# Side-chain swaps in an antibody Fv against single-stranded DNA-binding protein

The target is single-stranded DNA-binding protein from Gammaproteobacteria.

Target sequence: MAQRGVNKVILIGTLGQDPEIRYIPNGGAVGRLSIATNESWRDKQTGQQKEQTEWHKVVLFGKLAEIASEYLRKGSQVGTVANSR

Starting Fv, numbered sequentially along each chain: VH: EVKLEESGGGLVQPGGSMKLSCAASGFTFSDYNMDWVRQSPEKGLEWVAEIESKSMGYATNYAESVKGRFTISRDDSRSVVYLQMNNLKPEDTGIYYCTGGRGRYWGQGTTLTVSS VL: DIVLTQSPASLAVSLGQRATISCRASESFIGSIFIPLNWFQQKAGQPPKFLIYAASNLASGVPARFSGSGSGTDFSLIIHPVEEDDTAVYFCQQLLTDHPTFGGGTKLEIK

Computed backbone of the complex, before any changes:
């Protein structure tokens, strides 16, 4: 079985820390988000429901990075629900 | 305890000029994007102009409807943002709000009426 | 500019019930991990008040009976249970482009 990502991949994550933001010479911004997502599946050997936290680093640029750094905090939710077909 | 207080509104004839001011306190002013947003019964809430923070180089941006007529500026040492409005039109009538942090903080607004 | 269409224009909800307010964007937010879609509450004679950011996050001091959801072009503000203090006009806002826009507003009345 593919990871449970084939069914309803949960793209909603939670920031593990405040965004990291850096400014570049032309006035642009680079923001880094550390995002935790919870994934679950059934272990085929034991039949047990398993859960795992996955960490993702996401880089944002420009105005979106600036807005993210102004609004988002540790614990903020980001992302959308999508079908992984 | 963030406070934003607009002033400078009033009655002006079409083609006239007006300068709005917004005094800010309760936050590190130079770190924040500042905007003007106006509200009228006909158009609702309408973003007008922004001036970005010091770290973003104080870049400015304007709604197309006011571009070339309005100028946003800021004085970080005094924690004030300004909106110079020239060649005013009746459709510029409304309540003008100063916002900080892209709508995280709002002032009480100042009313501009453009009418002959 | 991205057009935000709110529905309904007004609604009346009984005390303690659920209110659902919709905001539809003319362009999709699909594929973005950060959705700069906000909600504001404006009571009569007051400026707008920051309510929800990034589609689903409560601003500081906002009661848990408010929630936001949505993706792509369709977003919702949900108030459950509604209280008398919730009488207001609610606006959505997008910051996806350099030209922020607001929805036309939804007036909520408590029966």
């Amino acid at each position: 079985m593919a990871q449970r990502g084939v069914n309803k991949v949960i793209l909603i994550g939670t920031l593990g820390q405040d965004p990291e933001i850096r400014y570049i010479p032309n006035g642009g911004a680079v923001g880094r988000l550390s995002i935790a997502t919870n994934e679950s599946w059934r272990d085929k050997q034991t039949g047990q429901q398993k859960e795992q936290t996955e960490w993702h680093k996401v880089v944002l640029f420009g105005k979106l990075a600036e807005i993210a750094s102004e609004y988002l905090r540790k614990g903020s939710q980001v992302g959308t629900v999508a079908n992984s077909r | 305890e963030v406070k934003l207080e607009e002033s400078g509104g009033g009655l002006v004839q079409p083609g006239g000029s007006m300068k709005l001011s917004c005094a800010a306190s309760g936050f590190t002013f130079s770190d924040y994007n500042m905007d003007w947003v106006r509200q009228s019964p006909e158009k609702g809430l309408e973003w007008v102009a922004e001036i970005e923070s010091k770290s973003m180089g104080y870049a400015t941006n304007y709604a197309e409807s006011v571009k070339g007529r309005f100028t946003i500026s800021r004085d970080d040492s005094r924690s004030v943002v300004y909106l110079q409005m020239n060649n005013l039109k009746p459709e510029d009538t409304g309540i003008y709000y100063c916002t900080g942090g892209r709508g995280r903080y709002w002032g009480q607004g100042t009313t501009l009426t453009v009418s002959s | 500019d991205i057009v935000l269409t709110q529905s309904p224009a007004s609604l009346a909800v009984s005390l303690g019930q659920r209110a659902t307010i919709s905001c539809r964007a003319s362009e999709s937010f699909i594929g973005s991990i950060f959705i700069p879609l906000n909600w504001f509450q404006q009571k009569a004679g007051q400026p707008p008040k920051f309510l929800i950011y990034a589609a689903s996050n409560l601003a500081s001091g906002v009661p848990a009976r408010f929630s936001g959801s949505g993706s792509g072009t369709d977003f919702s503000l949900i108030i459950h249970p509604v209280e008398e203090d919730d009488t207001a006009v609610y606006f959505c806002q997008q910051l996806l482009t350099d030209h922020p826009t607001f929805g036309g507003g939804t007036k909520l009345e408590i029966k």

All structures and outcomes described here are computed predictions, plausible but untested by measurement.

## Trial 1. Light A54N

The starting design serves as the first baseline. Light Ala54, in CDR-L2, grazes target Leu72 and Gln77, and A54N replaces its methyl group with a larger, polar amide. The predicted affinity conferred by this swap trails that of the baseline by a wide margin, and alanine stays. The variant cannot be placed reliably on the target, so its contacts are unknown. Possibly the site has too little room for asparagine.

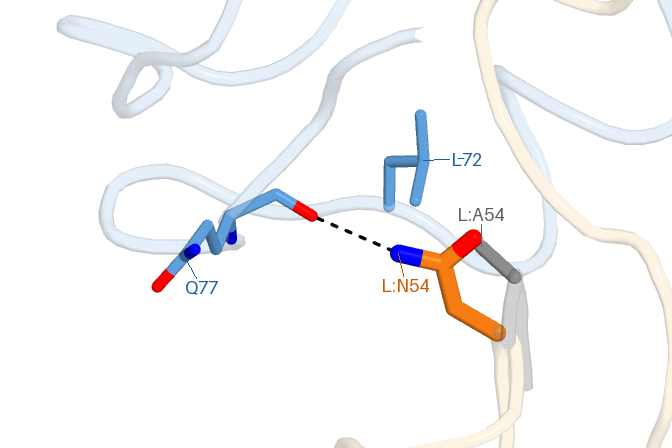
Light A54N, with the old side chain in gray, the new one in orange, and target Leu72 and Gln77 in blue. The close-ups each come from a single predicted structure, whose polar contacts are dashed; the description keeps to bonds found in a majority of the models.

## Trial 2. Light Y53H

Light Tyr53, a framework residue, rests against target Tyr71 and Leu72 and hydrogen-bonds to target Ser76. For Y53H, the modelled consequence is that binding worsens, so tyrosine is retained. No dependable arrangement of the complex emerges. Histidine's smaller, more polar ring may cover this surface less well and fall short of the serine, but that is conjecture.

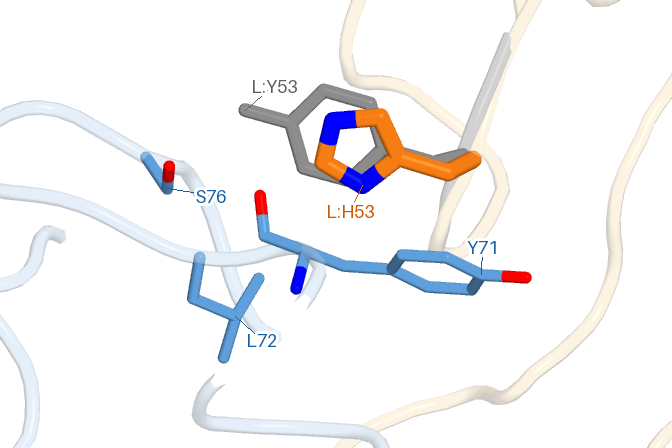
Light Y53H beside target Tyr71, Leu72 and Ser76.

## Trial 3. Light L95V

Light Leu95, in CDR-L3, lies against Ile67 and Tyr71, one turn apart on a target helix. The L95V variant is predicted to bind less tightly than the baseline and is set aside. Valine still meets Tyr71 but loses Ile67. Both side chains are hydrophobic, so the likely difference is reach: leucine's extra carbon lets it span both helical turns.

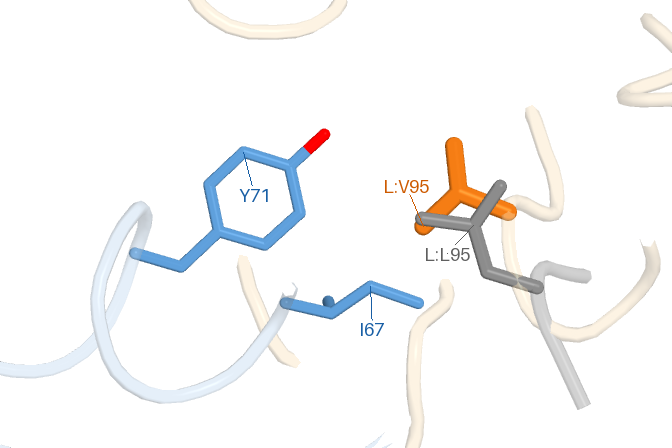
Light L95V with target Ile67 and Tyr71.

## Trial 4. Light I33F

Light Ile33, in CDR-L1, contacts target Val58, while its backbone hydrogen-bonds to that of target Gly79. Under I33F, the computed affinity moves downward, and the baseline stands. Phenylalanine touches a broader patch of the target, comprising Leu33, Ile35, Val58, Leu60, Val78 and Thr80, but the bond to Gly79 disappears. The bulky ring probably displaces the loop from the target strand, at a cost that added hydrophobic contact does not repay.

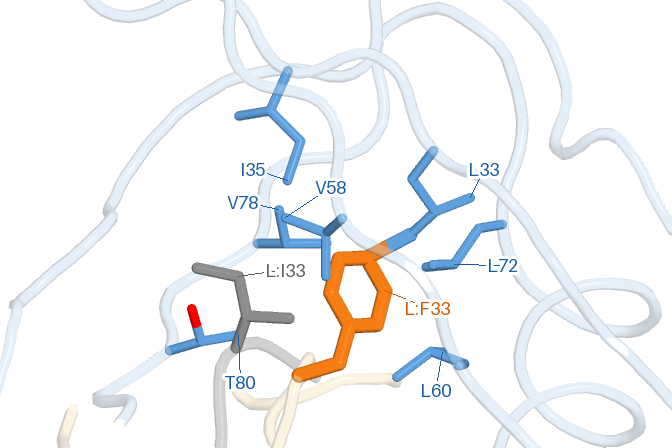
Light I33F among target Leu33, Ile35, Val58, Leu60, Leu72, Val78 and Thr80.

## Trial 5. Heavy R102Y + light I33V

Heavy Arg102, in CDR-H3, forms salt bridges with target Glu66 and Glu70 but sits near the positive charge of target Lys63. It also leans on target Ile67 and Tyr71, with a backbone hydrogen bond to the latter. Light Ile33 contacts target Val58 and Gly79. For R102Y + I33V, the prediction is better binding, and the pair enters the baseline.

Heavy Tyr102 lies along target Lys63, Glu66, Ile67, Glu70 and Tyr71 and keeps the backbone bond. Light Val33 shifts to target Val78 while preserving the bond to Gly79. Elsewhere, heavy Arg104 gains a salt bridge with target Glu70, and heavy Glu52 loses both its bridge to Lys63 and its unfavorable approach to Glu66. A neutral ring may suit this helix of mixed charge by covering it without repulsion, although neither swap can be credited separately.

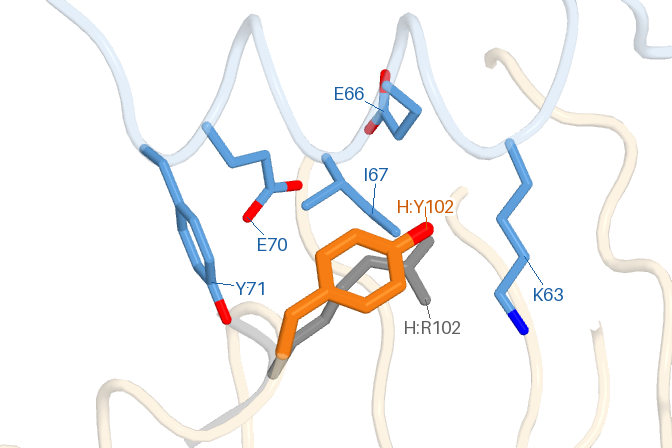
Heavy R102Y with target Lys63, Glu66, Ile67, Glu70 and Tyr71.

## Trial 6. Heavy R104W + light P36G

Heavy Arg104, in CDR-H3, contacts target Glu70 and Tyr71, holding the glutamate by a salt bridge and a hydrogen bond to its backbone. Light Pro36, in CDR-L1, rests on target Leu64. The affinity expected from R104W + P36G falls far below that of the baseline, and both swaps are dropped. The modelled complex is too uncertain to show new contacts. Tryptophan cannot form the salt bridge, and glycine may loosen a loop that proline stiffens; either or both could be responsible.

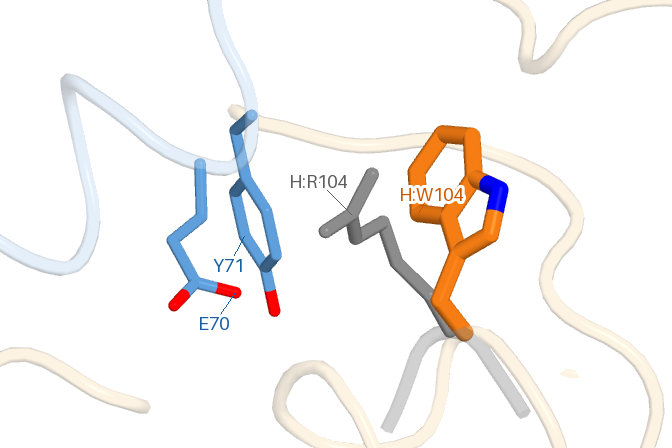
Heavy R104W, overlaid on the earlier design's pose, with target Glu70 and Tyr71.

## Trial 7. Light S32T

Light Ser32, in CDR-L1, has no lasting contact with the target. S32T adds a methyl group, with the predicted consequence that binding weakens, so serine stays. Threonine only brushes target Thr80, but contacts shift elsewhere. Heavy Asn33 gains a backbone hydrogen bond to target Glu70, heavy Glu52 regains its bridge to target Lys63, and light Val33 reaches target Leu60. Meanwhile, heavy Arg104 loses its bridge to Glu70, and light Pro36 leaves target Leu64. The branched side chain may reshape the loop and reseat the Fv, with the losses outweighing the gains.

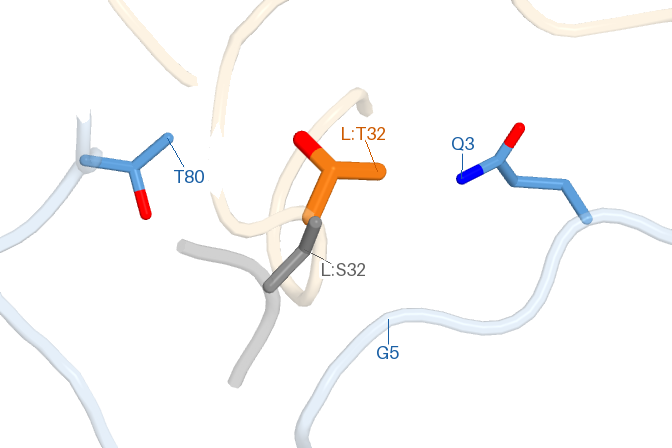
Light S32T with target Gln3, Gly5 and Thr80.

## Trial 8. Light G31K

Light Gly31, also in CDR-L1, makes no consistent contact with the target. The G31K variant is modelled as binding about as tightly as the baseline and is not adopted. Lysine finds no stable partner either, which suggests that its long, charged side chain stays in solvent.

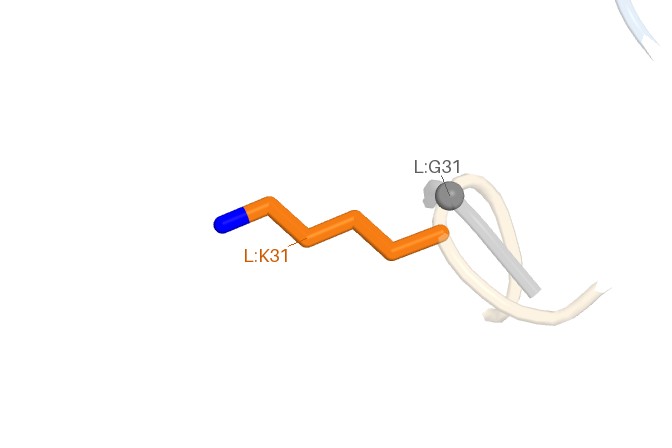
Light G31K, with no target residue near enough to draw.

## Trial 9. Heavy Y32K

Heavy Tyr32, in CDR-H1, makes only glancing contact with target Glu70. Under Y32K, the predicted affinity moves upward, and the swap joins the baseline. Lysine lies against Glu70 and forms a salt bridge with it. The gain most likely comes from turning a marginal contact into a charge pair, giving the glutamate a positive partner alongside heavy Arg104.

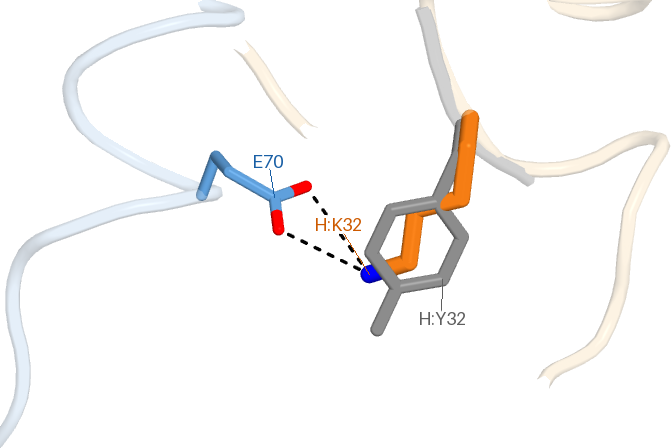
Heavy Y32K beside target Glu70.

## Trial 10. Heavy S55K

Heavy Ser55, in CDR-H2, sits against target Tyr23. For S55K, the computed verdict is no appreciable difference, and serine remains. Lysine keeps the Tyr23 contact, and heavy Tyr102 gains a hydrogen bond to target Glu66 without evident benefit. Unlike heavy Lys32, this lysine finds no acidic partner, which may explain why its charge adds little.

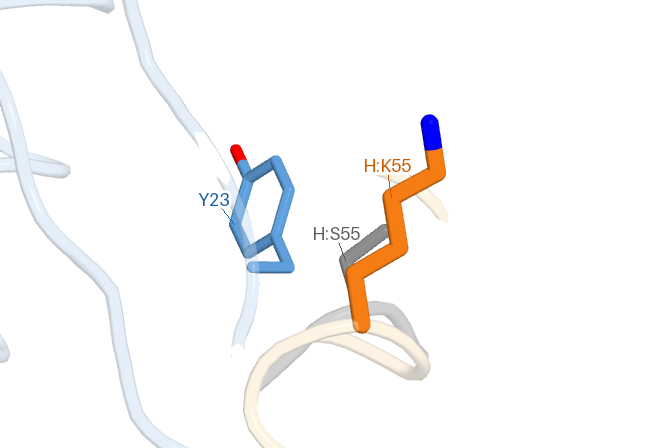
Heavy S55K beside target Tyr23.

## Trial 11. Heavy R104K

In the current baseline, heavy Arg104 engages target Glu70 and Tyr71 while lying near the like charge of target Arg73. The predicted affinity conferred by R104K roughly equals that of the baseline, so arginine is kept. Lysine reproduces the packing, the salt bridge and the hydrogen bond to the Glu70 backbone. The close approach to Arg73 disappears, and light Val33 picks up target Thr80. A flexible, positive hydrogen-bond donor of either kind appears sufficient here.

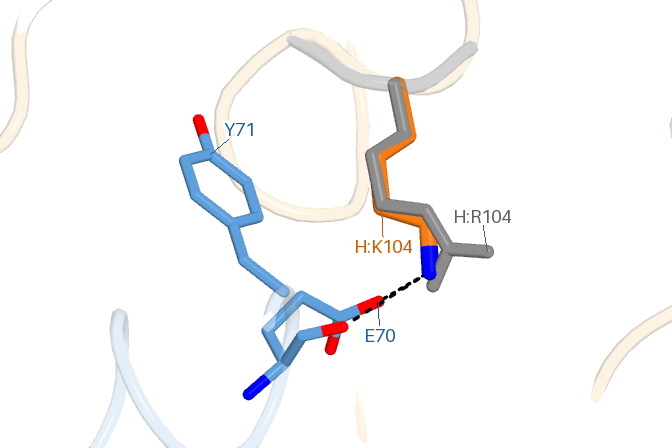
Heavy R104K with target Glu70 and Tyr71.

## Trial 12. Heavy Y102S + light F34M

Heavy Tyr102 covers one face of the target helix from Lys63 to Tyr71. Light Phe34, in CDR-L1, nestles among target Leu60, Leu64, Ile67, Ala68 and Leu72. The modelled consequence of Y102S + F34M is that binding worsens greatly, and neither swap is carried forward.

Serine retains only the contact and backbone bond with Tyr71, while methionine loses Leu60 and Leu64. Heavy Arg104 also loses its packing against target Glu70 and Tyr71, and light Asp98 its salt bridge to target Lys63. Removing both rings plausibly hollows out the core of the interface, though the share due to each is unresolved.

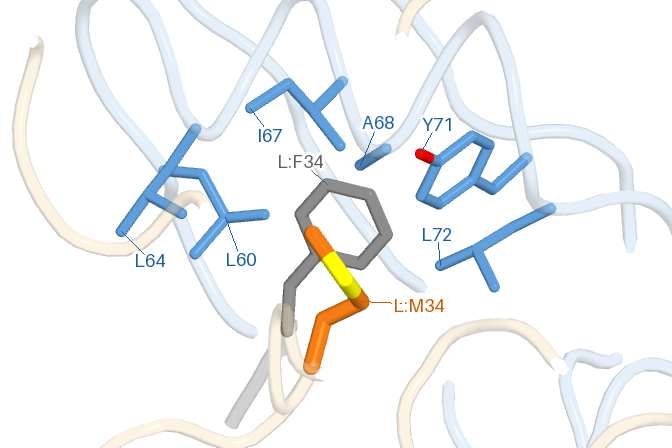
Light F34M among target Leu60, Leu64, Ile67, Ala68, Tyr71 and Leu72.

## Trial 13. Light I30S

Light Ile30, in CDR-L1, has no regular partner on the target. The I30S variant is expected to bind about as tightly as the baseline, which is left unchanged. Serine likewise makes no persistent contact. Tolerance of both a bulky hydrophobic residue and a small polar one suggests that this side chain contributes little to the interface.

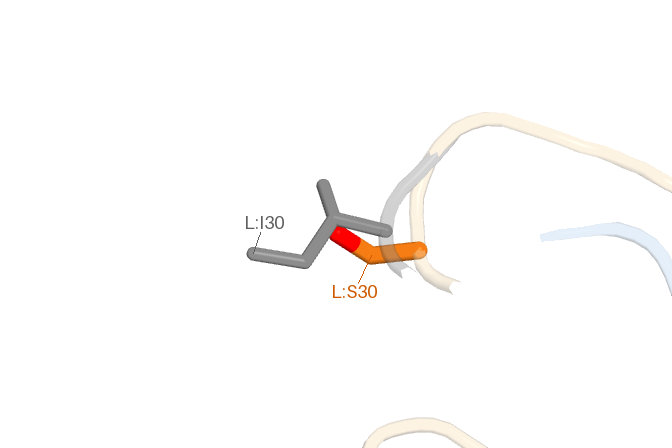
Light I30S, with no target residue close enough to show.

## Trial 14. Heavy R104Y + heavy Y105M

Heavy Arg104 bonds to target Glu70, contacts Tyr71 and lies near Arg73, while its CDR-H3 neighbor Tyr105 just skims Glu70. Under R104Y + Y105M, the computed affinity moves downward, and the pair is discarded.

Heavy Tyr104 only grazes target Arg73, and heavy Met105 has no stable contact. New hydrogen bonds from heavy Tyr102 to target Glu66 and from light Tyr53 to target Ser76 do not compensate, nor does contact between light Asn57 and Ser76. Losing the hold on Glu70 is the likely cause, consistent with the tolerance of lysine at heavy 104, but Y105M may contribute.

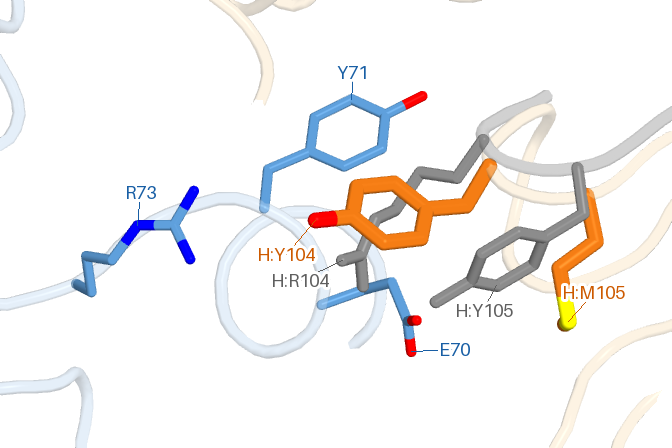
Heavy R104Y + Y105M with target Glu70, Tyr71 and Arg73.

## Trial 15. Heavy R104K + light I30S

This trial combines swaps at heavy Arg104, which engages target Glu70 and Tyr71, and light Ile30, which lacks a steady partner. For R104K + I30S, the prediction is essentially no difference, and the baseline stands. Lysine preserves arginine's interactions, this time including the proximity to target Arg73, and serine remains unengaged. Swaps that appear neutral separately thus show no hidden benefit together.

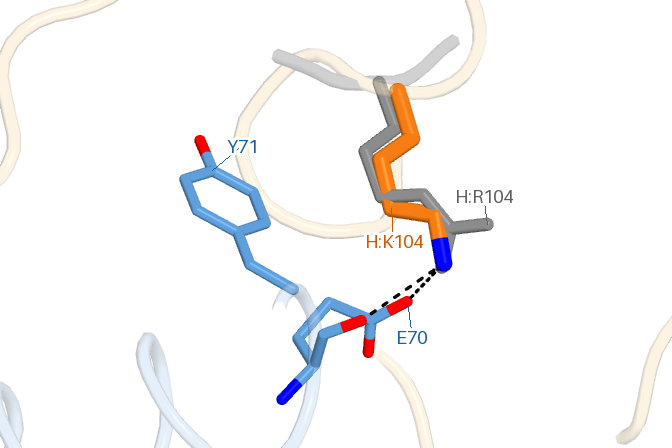
Heavy R104K beside target Glu70 and Tyr71.

## The best design and what the target favors

The best design carries heavy Y32K + heavy R102Y + light I33V. It is predicted to bind far better than the starting Fv, with moderate confidence in the modelled interface.

Final sequence: VH: EVKLEESGGGLVQPGGSMKLSCAASGFTFSDKNMDWVRQSPEKGLEWVAEIESKSMGYATNYAESVKGRFTISRDDSRSVVYLQMNNLKPEDTGIYYCTGGYGRYWGQGTTLTVSS VL: DIVLTQSPASLAVSLGQRATISCRASESFIGSVFIPLNWFQQKAGQPPKFLIYAASNLASGVPARFSGSGSGTDFSLIIHPVEEDDTAVYFCQQLLTDHPTFGGGTKLEIK

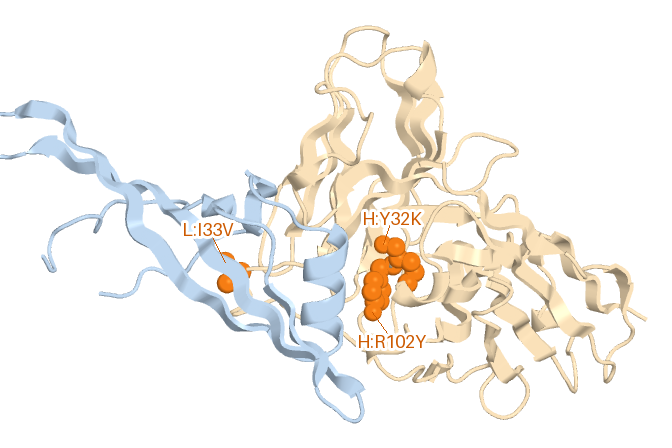
The whole final complex, with the target in pale blue, the binder in pale orange, and side chains that differ from the start as orange spheres.

The predictions favor a binder that covers the target helix from Lys63 to Tyr71 with aromatic and aliphatic side chains. Tyrosine at heavy 102 lies along it, phenylalanine at light 34 fills the adjoining hydrophobic patch, and leucine at light 95 spans target Ile67 and Tyr71. Light Asn38, Phe50 and Tyr53 further surround Tyr71. At light 33, the favored residue is a compact, branched one such as valine, which preserves backbone pairing with target Gly79.

Charge is favored where it has a partner. Target Glu70 takes lysine at heavy 32 and either arginine or lysine at heavy 104, while target Lys63 pairs with heavy Glu50 and light Asp98. Unpaired lysines at light 31 or heavy 55 bring no predicted gain.

The predictions disfavor the larger residues tried at light 32, 33 and 54, and the smaller ones at light 53 and 95. On the less direct evidence of paired swaps, they also argue against an aromatic residue at heavy 104, glycine at light 36, and removing the rings at heavy 102 and light 34.